Interviewer: The target is a UBC core domain-containing protein from Cyanophyceae: MGAKDQSFFVRIAFSNEPIDTGWMEPGIVRWGTGSTDTYLVKFIPPTTHTINCDEVGSLTVPLPAMVFVGKGLKYWVWAIQEQEFTPQAPAFHVPLPNVYSSGQVCWGVNEPPAANGLSINHTWNLFISSIFTNHLTISKSQKYRKDIRQQLLKLHKRCRRATYPVSDLVPIGNQKSVAMLVQEILDEPIA

The starting minibinder is: HKLTAAERRQIDEQIDQLMYQLDALEQRVEESGREPTPAQAERLAQLWEQIFALHRILTEDDAQ

Folding the sequences together gives this model.
Amino acid sequence: MGAKDQSFFVRIAFSNEPIDTGWMEPGIVRWGTGSTDTYLVKFIPPTTHTINCDEVGSLTVPLPAMVFVGKGLKYWVWAIQEQEFTPQAPAFHVPLPNVYSSGQVCWGVNEPPAANGLSINHTWNLFISSIFTNHLTISKSQKYRKDIRQQLLKLHKRCRRATYPVSDLVPIGNQKSVAMLVQEILDEPIA
Amino acid sequence: HKLTAAERRQIDEQIDQLMYQLDALEQRVEESGREPTPAQAERLAQLWEQIFALHRILTEDDAQ
Repeated sequence: MGAKDQSFFVRIAFSNEPIDTGWMEPGIVRWGTGSTDTYLVKFIPPTTHTINCDEVGSLTVPLPAMVFVGKGLKYWVWAIQEQEFTPQAPAFHVPLPNVYSSGQVCWGVNEPPAANGLSINHTWNLFISSIFTNHLTISKSQKYRKDIRQQLLKLHKRCRRATYPVSDLVPIGNQKSVAMLVQEILDEPIA
Repeated sequence: HKLTAAERRQIDEQIDQLMYQLDALEQRVEESGREPTPAQAERLAQLWEQIFALHRILTEDDAQ
């Protein structure tokens, strides 16, 4: 991994009585502990994924860059149009079922572990390997507003498309950035 | 009932044919520069319903 990863680790290690993250997988761009919960932000670069859609089957599709956030037992995911992570990136609805309009992941009957540096990759894999259903499929594509699975099937069938058509992403309301959404998660009152 | 290989190929061919019709209709709508007419919207909906129904048959067969 590059110099940025080593610099980040060194900064953490310099605090007296440091919090030690341990070894962190590539893509973790933010980490912290609150009074009750650990939180992390993981960046997933734009790439091809094999996903399982109910009624449609296994699809191999490009997906946009995504930002996956965990705090306690709750998780969120958003898309960005950029190829590299920046916290100022405007956030978009991910082009996947099973994610609420807020970005919060609907786990159904699955029970993800609490978010931490050891679990975040497992939880991402749990999400991306889950069965994507007809739940929460609306308003995640400009072209296929009624059901995002239509966009996913079209991308799968086209074979030649190497990247997700990011102009088709649907903006999060009020055009919030990733940084703003993460801060809202961190500011949420304890119930 | 498990599908034969020939039956699966026939279903795949039907899906491909429906996708071709869908692409052609979408192209006509895009070339018009307007929203689909009610008739076009209904036909698009029917094509998607048929495509999903055929995929469901294949998915259910895979589960056996």

Designer: All structures and outcomes here are computed predictions, untested by experiment.

Interviewer: The first candidate combines Glu26Asp and Trp48Leu. In binder helix 1, Glu26 forms salt bridges with target Lys143 and Lys154 and hydrogen-bonds to Tyr144. In helix 2, Trp48 rests against target Tyr144, Gln150 and Lys154. Is predicted binding enhanced?

Designer: No, greatly diminished. No reliable pose emerges. Both side chains shrink and may fall short of target Tyr144.

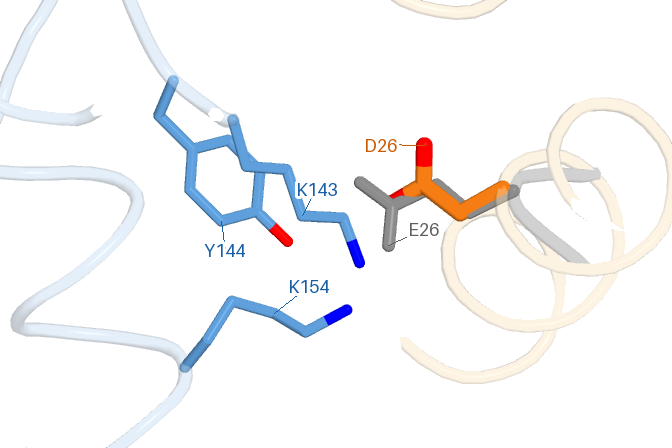
Glu26Asp near target Lys143, Tyr144 and Lys154, with the old side chain gray, the new orange and target residues blue. The close-ups each come from a single predicted structure, whose polar contacts are dashed; some don't hold up in repeat predictions, and the text doesn't count them.

Interviewer: Next, Glu26Met replaces that same glutamate, while Thr59Ser changes a helix 2 residue grazing target Glu55, Val56 and Gly57. Is affinity likely to rise or fall?

Designer: Likely to rise, so this becomes the parent sequence. Met26 lies against target Tyr144, and Ser59 meets target Gly57 and hydrogen-bonds to Ser58's backbone. Binder Asp12 and Ile15 also reach target Lys157. Nonpolar packing may compensate for the lost salt bridges, though either edit could be responsible.

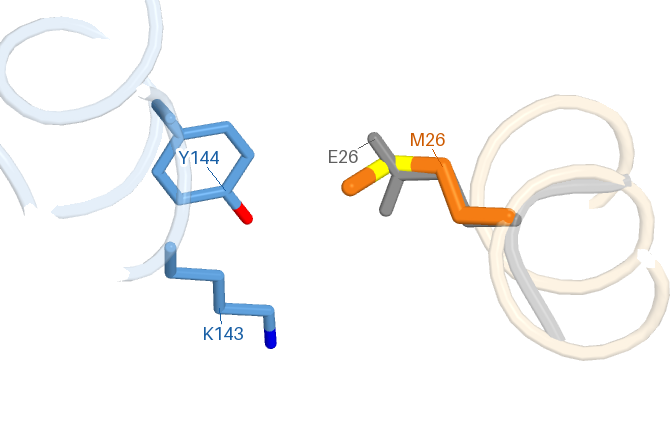
Glu26Met beside target Lys143 and Tyr144.

Interviewer: Take His55Tyr with Ser59Gln. His55, in helix 2, nestles among target Val56, Leu59, Leu153 and His156 and, like Ser59, bonds to the target's Ser58 backbone. Is this a predicted improvement?

Designer: No, a large step backward, with no dependable pose. The bigger side chains may crowd this patch.

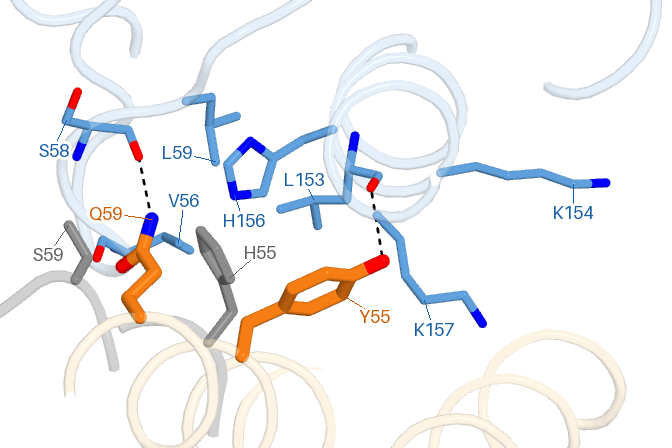
His55Tyr and Ser59Gln with target Val56, Ser58, Leu153 and His156.

Interviewer: Suppose that histidine changes through His55Asn, alongside Phe52Gln. Phe52, in helix 2, contacts target Val56, Arg149, Gln150 and Leu153. Would you expect a poorer binder?

Designer: Yes, a much poorer one, whose placement is uncertain. Polar amides probably substitute badly for rings against the target's valine and leucine.

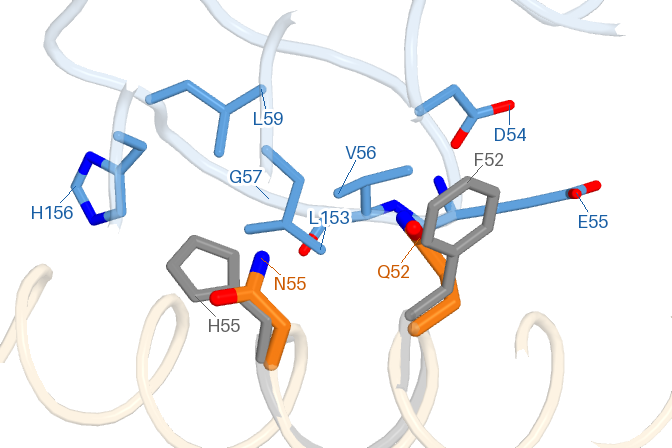
His55Asn and Phe52Gln near target Val56, Leu59 and Leu153.

Interviewer: Ile15Val and Tyr20Asp fall in helix 1, where Ile15 touches target Lys157 and Tyr20 has no consistent partner. Is the modelled effect on affinity enhancing, neutral or detrimental?

Designer: Enhancing, and both edits carry forward. Val15 still touches target Lys157, while binder Asp20 and Asp16 gain salt bridges to target Arg158. Added negative charge plausibly suits this basic target helix, although the two edits aren't separated.

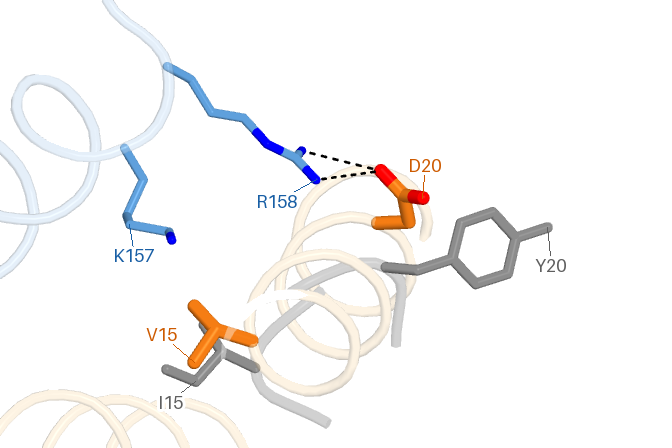
Ile15Val and Tyr20Asp facing target Lys157 and Arg158.

Interviewer: Val15Asp alters that contact with target Lys157, and His55Ser removes the ring beside target Leu59 and His156. How would you categorise the pair?

Designer: Affinity-reducing, by prediction. Asp15 pairs with target Lys157, but binder Asp12 and Asp16 lose their salt bridges. Ser55 bonds to the target's Val56 backbone yet misses Ser58, Leu59 and His156. The losses seem to outweigh the gains.

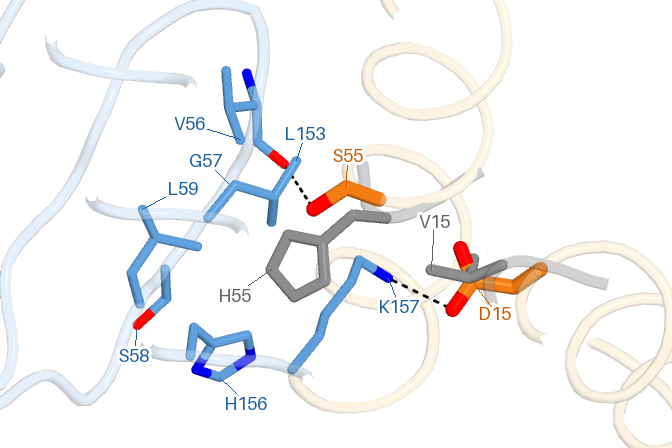
His55Ser and Val15Asp with target Val56, Leu153, His156 and Lys157.

Interviewer: Now Ile51Leu and Arg56Leu, in helix 2. Ile51 contacts target Leu153, while Arg56 lies against target Glu55 and Val56, with a backbone hydrogen bond to the latter. Is computed binding enhanced?

Designer: Yes, enhanced, and both join the parent sequence. Leu56 keeps the arginine's contacts, while Leu51 only brushes target Leu153. The contacts don't explain the gain.

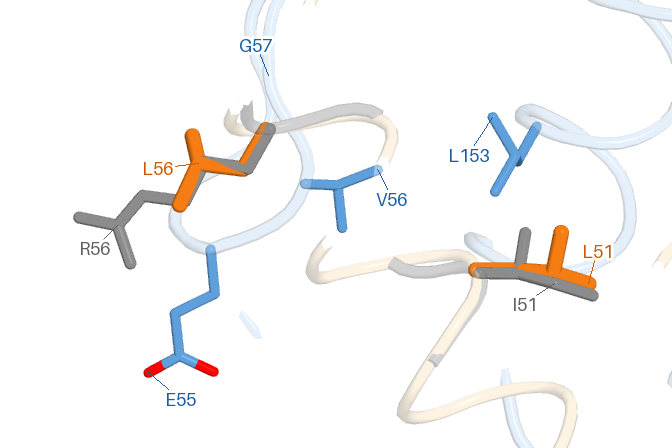
Arg56Leu and Ile51Leu near target Glu55, Val56 and Leu153.

Interviewer: Consider Asp12Glu and Trp48Val. Asp12, in helix 1, now just grazes target Lys157, and Trp48 covers target Tyr144 and Gln150. Is this candidate likely to gain or lose affinity?

Designer: Likely to lose a great deal. No convincing complex appears, perhaps because valine cannot span the surface that tryptophan's broad ring covers.

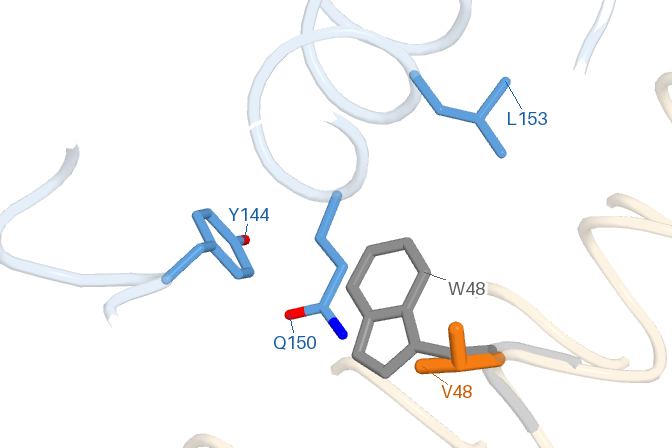
Trp48Val beside target Tyr144, Gln150 and Leu153.

Interviewer: Phe52Leu replaces the ring between target Val56 and Leu153, and Ser59Arg replaces the serine bonded to target Ser58. Are they predicted to improve on the parent sequence?

Designer: No, they are a major setback. Leu52 retains only target Val56, losing Arg149, Gln150 and Leu153. Arg59 touches target Gly57, but the hydrogen bond is gone. Leucine may be too small to bridge the target's strand and helix.

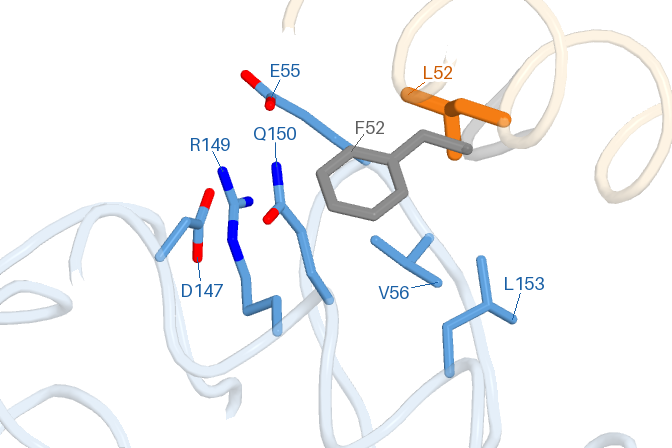
Phe52Leu among target Val56, Arg149, Gln150 and Leu153.

Interviewer: Met26 now leans on target Lys143 and Tyr144, sharing that tyrosine with binder Trp48. With Met26Glu and Trp48Gln, would predicted binding be poorer?

Designer: Yes, far poorer, without a trustworthy pose. The starting design docked with Glu26, so suspicion falls mainly on losing the tryptophan.

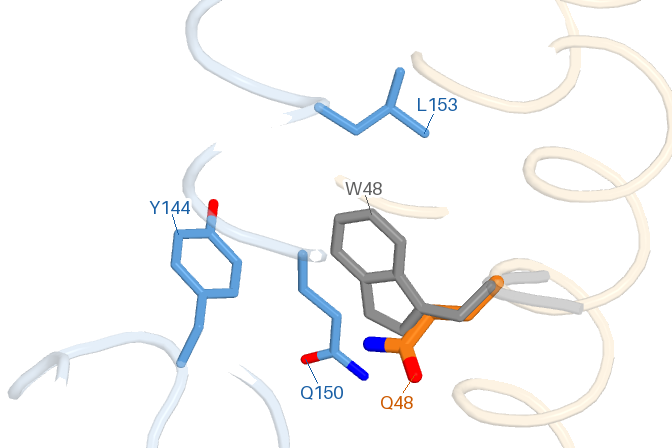
Trp48Gln beside target Tyr144, Gln150 and Leu153.

Interviewer: Asp20Glu lengthens a partner of target Arg158, and Phe52Ile replaces the ring spanning target Val56 and Leu153. How would you classify the expected effect on affinity?

Designer: Strongly detrimental. Glu20 has no stable contact, and binder Asp16 also lets go of target Arg158. Ile52, like leucine, reaches only target Val56, suggesting that hydrophobicity alone is insufficient there.

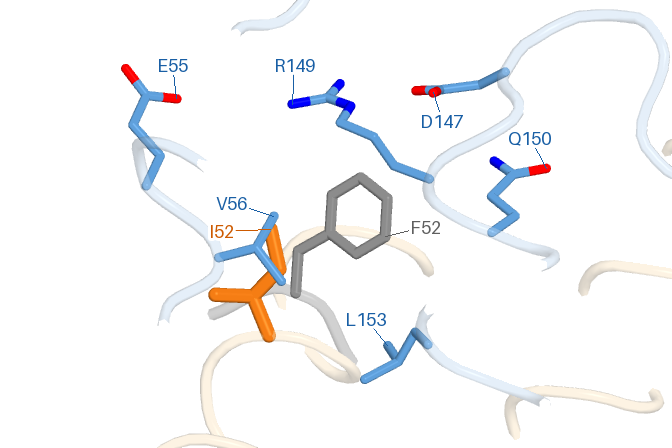
Phe52Ile among target Val56, Arg149, Gln150 and Leu153.

Interviewer: Leu51 skims target Leu153, against which binder His55 packs while bonding to target Ser58. Which category fits Leu51Phe with His55Ala?

Designer: Sharply affinity-reducing in the prediction, with no settled pose. Alanine lacks histidine's ring and polar nitrogens, and a nearby phenylalanine apparently cannot compensate, or adds crowding.

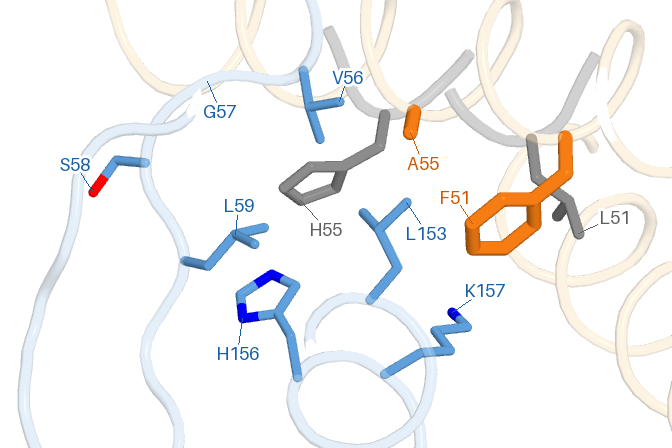
His55Ala and Leu51Phe near target Val56, Ser58, Leu153 and His156.

Interviewer: Asp23, in helix 1, forms salt bridges with target Lys154 and Arg158. Does Asp23Glu enhance modelled binding when Trp48Arg also replaces the ring on target Tyr144?

Designer: No, it is greatly diminished, and the binder cannot be placed reliably. Glutamate keeps the charge but changes the reach, while arginine may be unwelcome near the target's lysines.

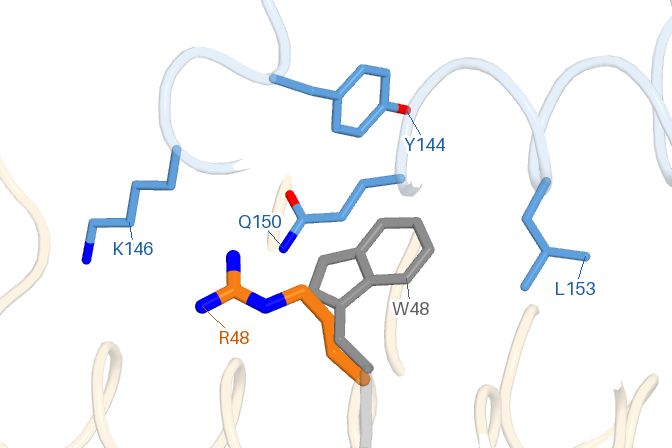
Trp48Arg beside target Tyr144, Lys146 and Gln150.

Interviewer: Asp23Tyr removes that bridging acid, and Leu56Phe enlarges the residue against target Glu55 and Val56. Is a gain or loss of affinity likelier?

Designer: A large predicted loss, with no credible pose. Tyrosine cannot form those salt bridges, though the phenylalanine could also contribute.

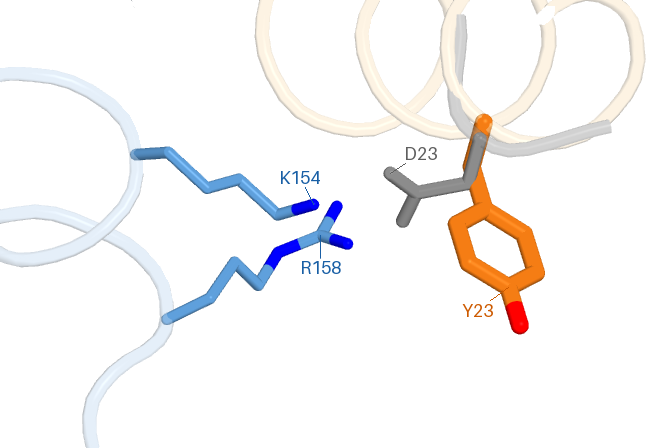
Asp23Tyr facing target Lys154 and Arg158.

Interviewer: At the same positions, starting from the same contacts, are Asp23Arg and Leu56Ile a predicted improvement?

Designer: No, a long step backward, again with uncertain placement. Arg23 may repel target Lys154 and Arg158, and beta-branched isoleucine may suit the helix less well than leucine.

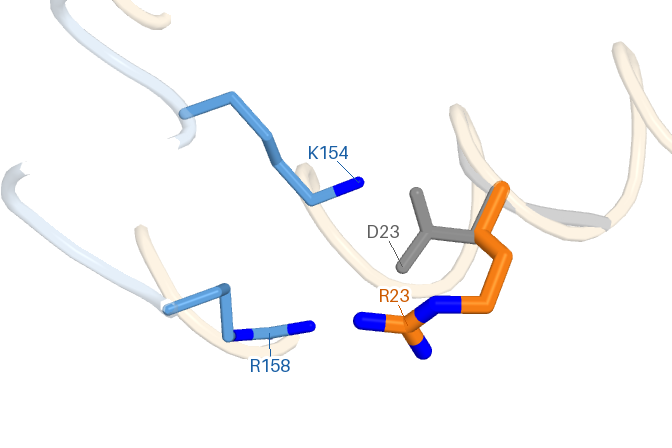
Asp23Arg facing target Lys154 and Arg158.

Interviewer: Which design comes out best?

Designer: The one carrying Ile15Val, Tyr20Asp, Glu26Met, Ile51Leu, Arg56Leu and Thr59Ser, predicted to be far better than the start, with a confidently modelled interface: HKLTAAERRQIDEQVDQLMDQLDALMQRVEESGREPTPAQAERLAQLWEQLFALHLILSEDDAQ

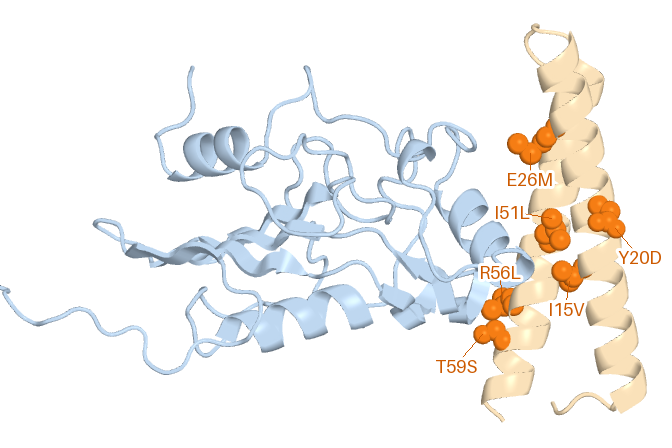
The final complex, with the target pale blue, the binder pale orange and side chains that differ from the start as orange spheres.

Interviewer: What does this target want from a binder?

Designer: The predictions favor rings along binder helix 2: Trp48 against target Tyr144 and Gln150, Phe52 between target Val56 and Leu153, and His55 combining packing with a hydrogen bond to the target's Ser58 backbone. Nearby, nonpolar Leu56 and small, polar Ser59 suit the binder.

On helix 1, they favor aspartates at 16, 20 and 23 facing the target's Lys154 and Arg158 patch, with nonpolar packing from binder Val15, Met19 and Met26.

They disfavor replacing binder Trp48, Phe52, His55 or Asp23, or putting a long side chain at position 59. Every edit comes paired with another, so each single-position preference remains an inference.